# Side-chain swaps in a nanobody designed against a Thermaceae homeodomain-like domain protein

Target sequence: MSRRIAPIDWAESAEELEELYRREKHLERRKRLQAMWLVRRGKEAQEAAKKVGIGRKTLSRWLGWYRAGGSKSAEPGWMKANSWN

Starting nanobody (VHH): QVQLVEYGGGSVQAGGYLRLSCVASGSISSIRAYGWYRQAPGKERELVASILLGIGEYYADSVKGRFTISRDNAKNTVYLQMNSLKPEDTAVYYCAAGEGLGFTNAYWGQGTQVTVSS

A model of the two together, with the target as the first chain:
Amino acid sequence: MSRRIAPIDWAESAEELEELYRREKHLERRKRLQAMWLVRRGKEAQEAAKKVGIGRKTLSRWLGWYRAGGSKSAEPGWMKANSWN
Amino acid sequence: QVQLVEYGGGSVQAGGYLRLSCVASGSISSIRAYGWYRQAPGKERELVASILLGIGEYYADSVKGRFTISRDNAKNTVYLQMNSLKPEDTAVYYCAAGEGLGFTNAYWGQGTQVTVSS
Repeated sequence: MSRRIAPIDWAESAEELEELYRREKHLERRKRLQAMWLVRRGKEAQEAAKKVGIGRKTLSRWLGWYRAGGSKSAEPGWMKANSWN
Repeated sequence: QVQLVEYGGGSVQAGGYLRLSCVASGSISSIRAYGWYRQAPGKERELVASILLGIGEYYADSVKGRFTISRDNAKNTVYLQMNSLKPEDTAVYYCAAGEGLGFTNAYWGQGTQVTVSS
């Protein structure tokens, strides 16, 4: 089996994440929401990354952003054009 | 637990621009979503733009290409840059913050008036 994902303190139920995913029309955001949903359901990291069509390193980065919430530690890659100020 | 204060509203001519700010304080490490809603007189409050941390940004169709949401992490501030303003953008604008990736039971600011003249 793939390595298990470290525990996450989810604010959402799996059903809430599924609803967000299914309503999202923007491709990039939809992929990220799908990843959150699959991991919330208990899917293994390698399988979740494969289903979404991303690398395992990318999945780990997205989960890290989620774990951090509003903290600065999660942000070096997301802050290119719109948030560096 | 979380307080939000909006700044930057005002009056402007059509075609103009404004930049709204929303300063967050309190237990903000738990926040995973920020957004801007607006409510015009006699209308329902509507989501204008949001940023889901780690996910991305959303814009209502009516503002795509004209409005930009952004976040300054060092100042705990979320912005709405509003360009090419139209009279139909006239509304009270509210900042919202959610502990999940949405705005169910969100924290809300007091609102700031934006008025766009013909």

The site on this homeodomain-like domain protein was largely helical, taking in Glu16, Leu17, Leu20, Arg29, Arg32, Leu33, Met36, Trp62, Trp65 to Ala68, Ala81 and Trp84. Loops supplied Asp9, Ala11, Glu12, Gly69 to Ser71 and Asn85. Numbering ran sequentially along each chain, without an antibody scheme, and both chains had an arginine at position 32.

All structures and outcomes here were predicted, not measured, and real binding may differ. Each candidate was compared with the template, meaning the best design up to that point. The first template was the starting nanobody, which could not be placed on the target with confidence. Swapped residues always belong to the binder.

## Arg32 to Trp, Leu101 to Pro

With tryptophan in place of Arg32 in CDR1 and proline in place of Leu101 in CDR3, the candidate ranked lower than the template. The swaps removed a charge and constrained a loop, but neither design had a reliable pose from which to read contacts. Both swaps were dropped.

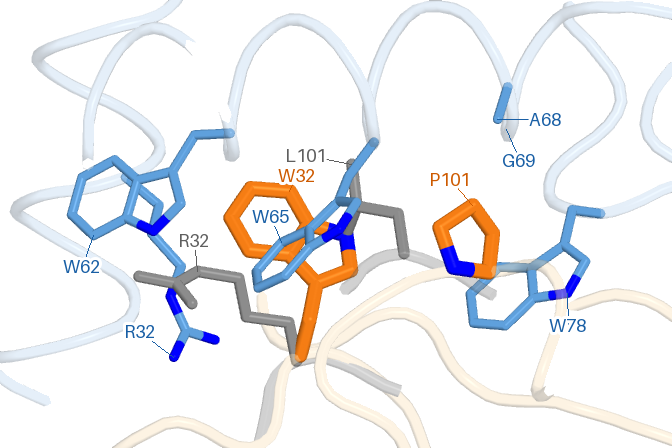
Trp32 and Pro101 near target Arg32, Trp62 and Trp65, with the old binder overlaid on the new pose, old side chains in gray, new ones in orange and target residues in blue. Dashes in these pictures mark polar contacts in a single prediction; the text counts only contacts that most of the models share.

## Ile55 to Leu

Leucine in place of Ile55, in CDR2, scored below the template. The swap only moved a branch along a hydrophobic side chain, and with the placement still uncertain, no contact explained the decline.

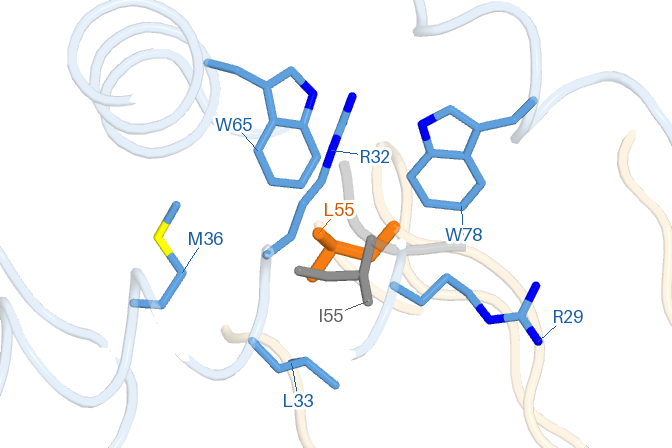
Leucine in place of Ile55, beside target Arg29, Arg32, Leu33 and Met36.

## Ile28 to Val, Arg32 to Lys

Valine in place of Ile28 and lysine in place of Arg32, both in CDR1, were together expected to hurt. These conservative swaps preserved hydrophobicity and positive charge respectively, yet left the binding mode unresolved. Neither was kept.

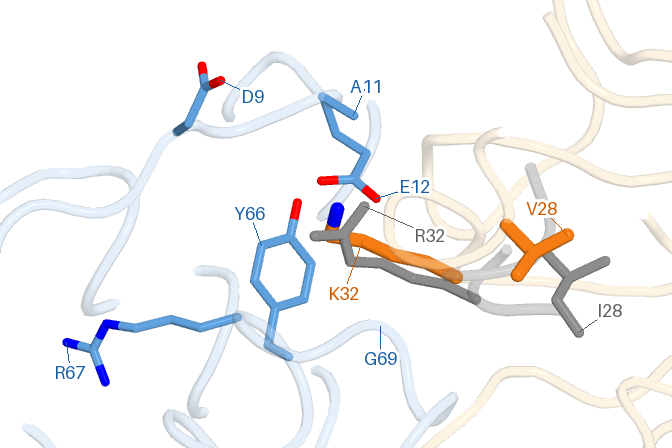
Val28 and Lys32, shown with target Asp9, Glu12, Tyr66 and Gly69.

## Leu101 to Ile

Isoleucine in place of Leu101 ranked lower. It brought branching closer to the CDR3 backbone at equal size, but there was no dependable interface against which to judge that shape.

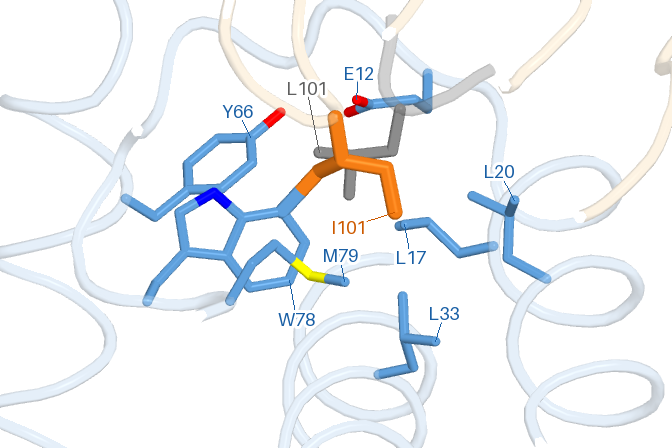
Isoleucine in place of Leu101, near target Glu12, Leu20 and Tyr66.

## Gly56 to Asp, Leu101 to Tyr

A candidate carrying aspartate in place of Gly56 and tyrosine in place of Leu101 scored below the template. Adding an acid to CDR2 and an aromatic ring to CDR3 did not settle the nanobody on the target, and the pair was discarded.

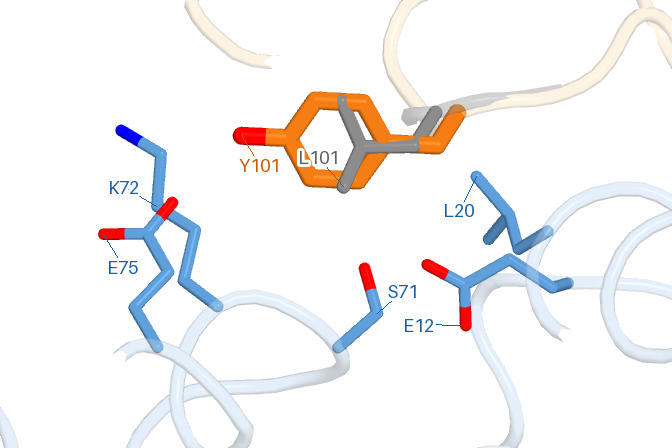
Tyrosine in place of Leu101 near target Glu12, Leu20 and Ser71, with the old binder overlaid on the new pose.

## Ile55 to Met, Glu57 to Pro

Methionine in place of Ile55, combined with proline in place of Glu57, was expected to hurt. CDR2 gained a more flexible side chain and a more restricted backbone. The pose remained doubtful, so the cause could not be traced.

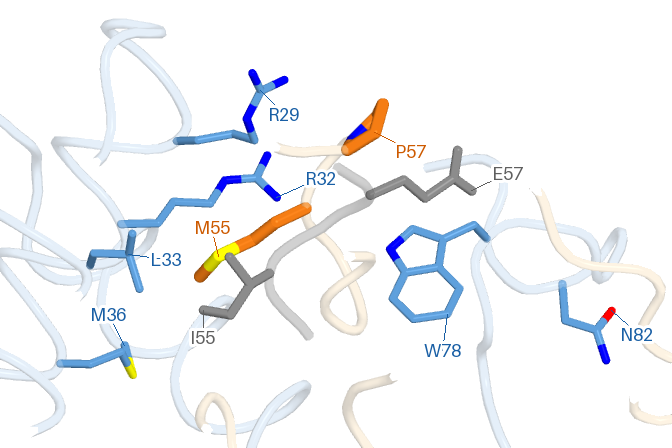
Met55 and Pro57, shown with target Arg29, Arg32, Leu33 and Trp78.

## Arg32 to Met, Gly100 to Lys

Methionine in place of Arg32 and lysine in place of Gly100 gave a candidate that ranked lower. In effect a positive charge moved from CDR1 to CDR3, without yielding trustworthy contacts. The starting sequence remained the template.

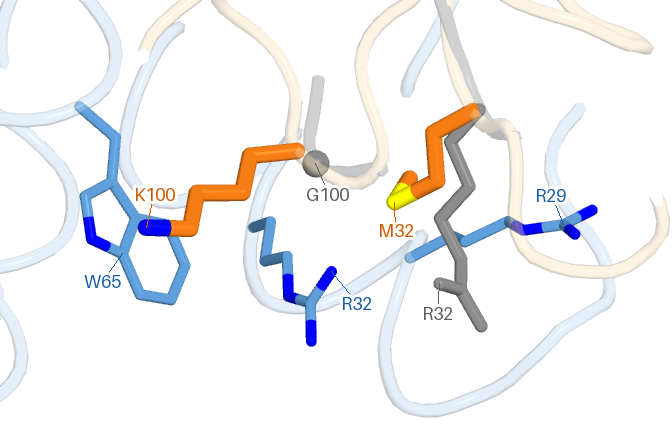
Met32 and Lys100 with target Arg29, Arg32 and Trp65, the old binder overlaid on the new pose.

## Leu53 to Ile, Glu57 to Ala

With isoleucine in place of Leu53 and alanine in place of Glu57, the candidate scored far above the template and replaced it. A defined pose emerged, in which these CDR2 residues met different parts of the site: Ile53 rested against target Gly69, and the backbone of Ala57 formed a hydrogen bond with target Arg29. Glycine leaves its main chain exposed, which may have suited the close approach of a branched side chain. Because the swaps came together, neither could be credited alone.

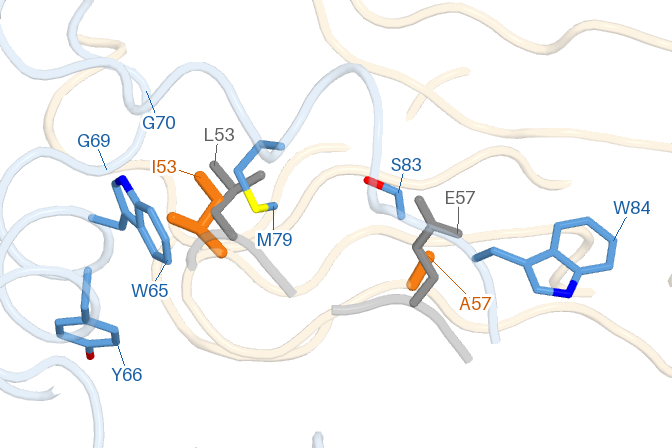
Ile53 and Ala57, shown with target Tyr66, Gly69, Gly70 and Trp84.

## Ala57 to Glu, Gly100 to Arg

Glutamate in place of Ala57, along with arginine in place of Gly100, ranked higher, and both were carried forward. Gly100 had only grazed target Ala11 and Glu12, whereas Arg100 hydrogen-bonded to the Ala11 backbone and formed a salt bridge with Glu16. A long, positive side chain plausibly suited this acidic stretch, although its effect was not isolated.

The restored Glu57 kept the backbone bond to target Arg29, showing that this contact did not require alanine. Elsewhere, the binder's Arg32 lost its packing against target Gly69.

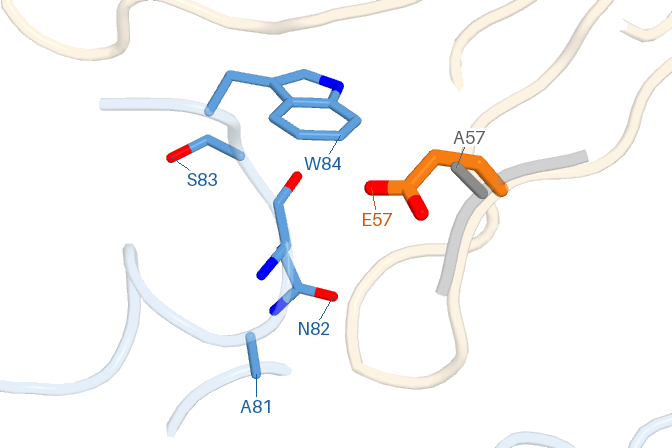
Glutamate in place of Ala57, near target Ala81, Asn82, Ser83 and Trp84.

## Tyr58 to Arg, Leu101 to Gln

Arginine in place of Tyr58 and glutamine in place of Leu101 were expected to hurt severely. In the template, Tyr58 in CDR2 had hydrogen-bonded to target Glu24 and lain against both it and Arg29. Leu101 had nestled against target Glu12, Leu20 and Tyr66, with a backbone bond to Glu12. The candidate lost its defined pose and was set aside. Like charges near target Arg29, or a polar amide in a largely hydrophobic patch, could each have contributed.

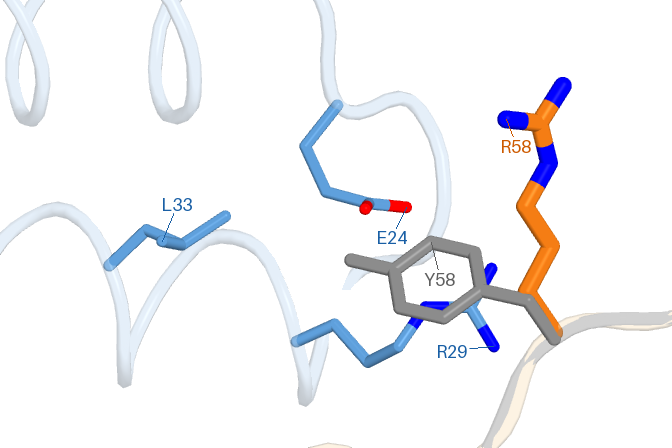
Arginine in place of Tyr58 near target Glu24, Arg29 and Leu33, with the variant overlaid on the template's pose.

## Glu57 to Pro

Proline in place of Glu57 ranked far lower and was not retained. The backbone bond to target Arg29 disappeared, Pro57 merely brushed target Arg32, and the nanobody shifted. The binder's Arg32 gained a salt bridge with target Glu12, and Leu52 settled against target Arg29. However, binder Ile28 and Ile31 both lost their main-chain bonds to target Gly70, and Ile28 also lost its packing there. Since alanine and glutamate had each supported the bond to Arg29, proline's constrained backbone was the likely difficulty.

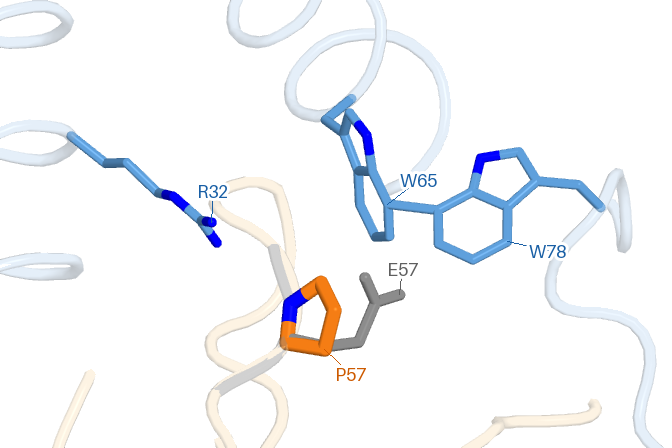
Proline in place of Glu57 near target Arg32, Trp65 and Trp78, with the old binder overlaid on the new pose.

## Ser29 to Pro, Ile55 to Leu

The candidate with proline in place of Ser29 and leucine in place of Ile55 scored far below the template. Ser29, in CDR1, had made only glancing contact with target Ala68 to Ser71. Ile55 had fitted against target Arg29, Arg32, Leu33 and Met36, its backbone bonding to that Arg32. No credible pose survived, and both swaps were dropped. Proline may have distorted CDR1, while leucine, which had also ranked lower alone in the starting sequence, may have matched the helix surface less well.

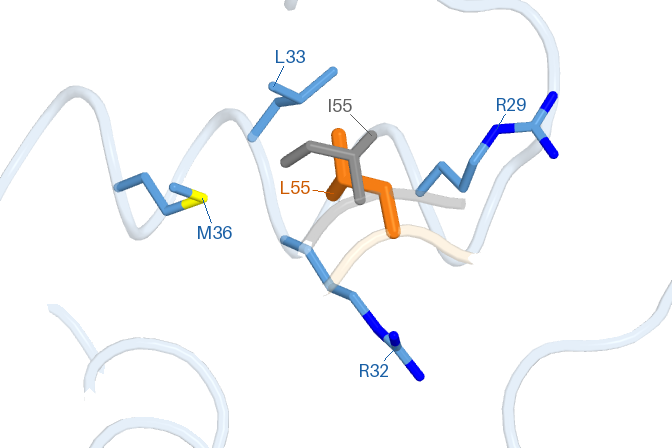
Leucine in place of Ile55, beside target Arg29, Arg32, Leu33 and Met36.

## Ile28 to Tyr, Arg32 to Trp

Tyrosine in place of Ile28, together with tryptophan in place of Arg32, was expected to hurt greatly. Ile28 had lain along target Gly70 and Ser71, bonding main chain to main chain with Gly70. The binder's Arg32 had leaned on target Tyr66 and hydrogen-bonded to its backbone. With two aromatic rings here the placement became uncertain, perhaps through crowding or the loss of arginine's reach, and the template stood.

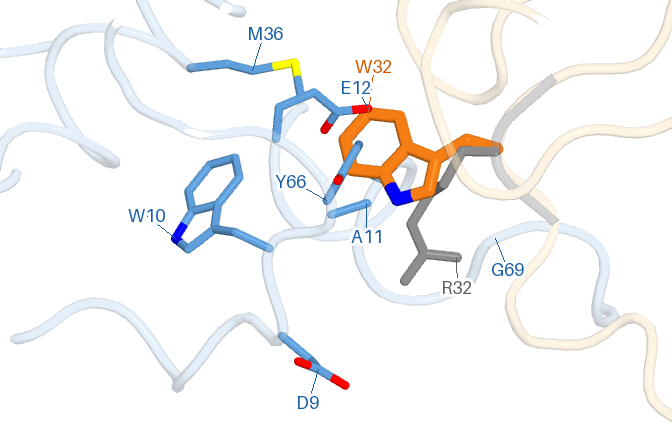
Tryptophan in place of binder Arg32 near target Asp9, Glu12 and Tyr66, with the variant overlaid on the template's pose.

## Arg32 to Phe, Tyr58 to Trp

Phenylalanine in place of Arg32 and tryptophan in place of Tyr58 ranked far lower and were discarded. Phenylalanine had no side-chain donor for the backbone of target Tyr66, and tryptophan lacked tyrosine's hydroxyl, the probable partner of target Glu24. Either loss might explain why the pose could no longer be resolved.

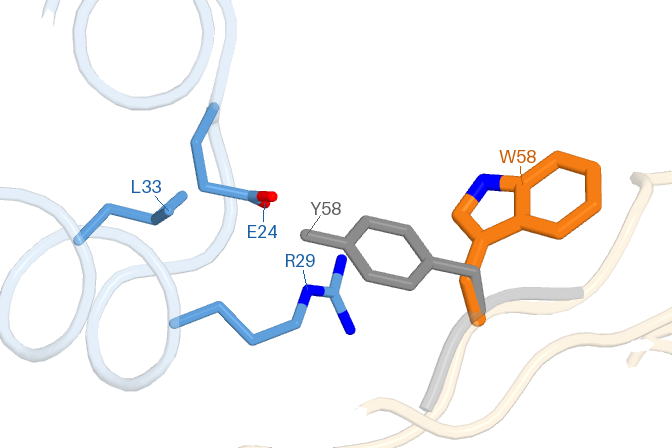
Tryptophan in place of Tyr58 near target Glu24, Arg29 and Leu33, with the variant overlaid on the template's pose.

## Gly56 to Ser

Serine in place of Gly56 scored far below the template, which was kept. The glycine had scarcely reached target Arg29, so lost contacts did not account for the collapse of the pose. CDR2 may have needed a backbone conformation here that glycine adopts more readily than other residues.

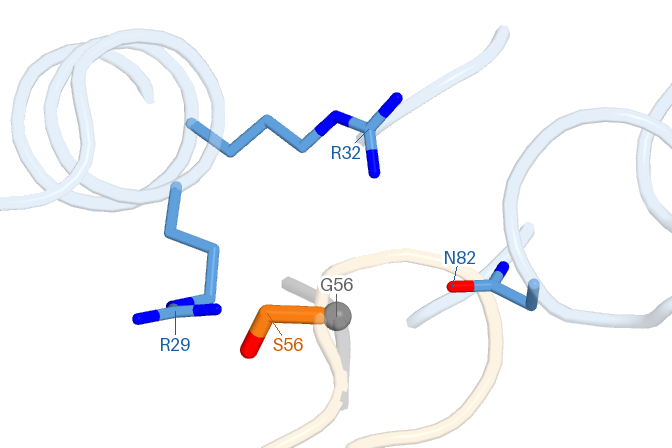
Serine in place of Gly56 near target Arg29, Arg32 and Asn82, with the variant overlaid on the template's pose.

## Gly54 to Ala

Alanine in place of Gly54, in CDR2, was expected to help greatly and was adopted. Gly54 had sat loosely by target Arg32, Trp62, Trp65 and Tyr66. Ala54 pressed against Tyr66 and made a backbone hydrogen bond to target Arg32, while neighbouring Ile55 gave up its own bond to that arginine and its contact with Met36. Binder Tyr34 gained packing on target Gly70, and framework Arg71 lost contact with target Trp78. The added methyl group probably filled a small space beside the aromatic residues and may have steadied the loop.

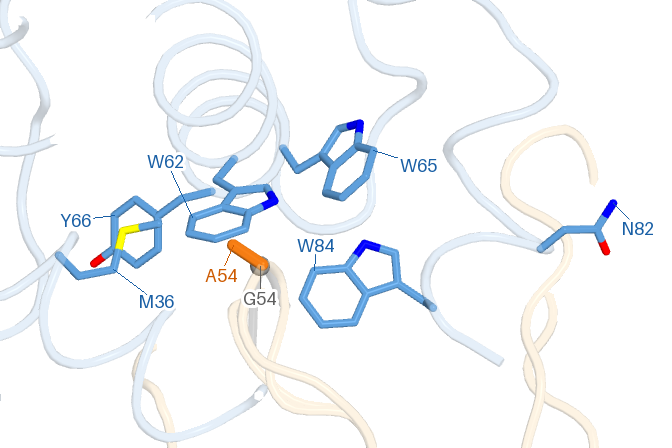
Alanine in place of Gly54, near target Met36, Trp62, Trp65 and Tyr66.

## The resulting design

Best sequence overall: QVQLVEYGGGSVQAGGYLRLSCVASGSISSIRAYGWYRQAPGKERELVASILIAIGEYYADSVKGRFTISRDNAKNTVYLQMNSLKPEDTAVYYCAAGERLGFTNAYWGQGTQVTVSS

This design ranked far higher than the starting nanobody and had a confidently predicted interface. With position 57 returned to glutamate, it differed from the start by Ile53, Ala54 and Arg100.

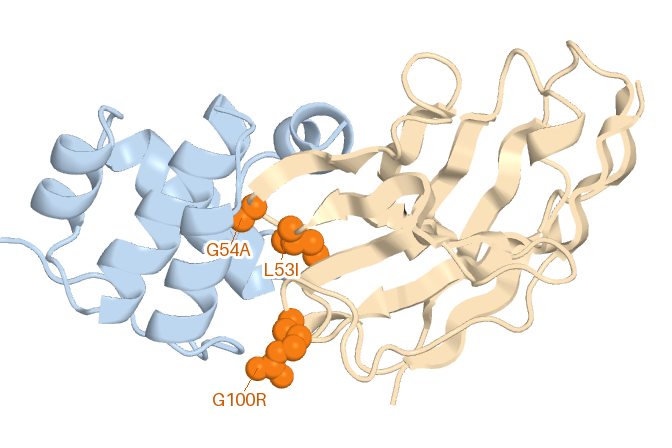
The final complex, with the target in pale blue, the binder in pale orange and side chains that differ from the start as orange spheres.

## What the predictions favored for this target

The predictions favored a compact, hydrophobic CDR2. Binder Ile53 met target Gly69, the small Ala54 met Tyr66, and Ile55 covered Arg29, Arg32 and Leu33. Backbone bonds from positions 54 and 57 engaged the target's Arg32 and Arg29 respectively, while binder Ile51 and Glu57 lay against target Trp84, with Glu57 also touching Asn85.

The target's Tyr66 to Ser71 stretch offered exposed main chain. It was served by binder Ile28 and Tyr34 at Gly70, and by arginines at binder positions 32 and 71, which bonded to the backbones of Tyr66 and Gly69. In CDR3, the preferred arrangement was a long, positive side chain at 100 for target Glu16 and Ala11, next to leucine at 101 for Glu12, Leu20 and Tyr66.

The clearest swaps to avoid were serine at 56 and proline at 57, followed by leucine at 55 and isoleucine at 101, which were tested alone only before a pose was established. Every candidate that replaced binder Ile28, Arg32 or Tyr58 also ranked lower, but always with a second swap, so the case for preserving each of them was less certain.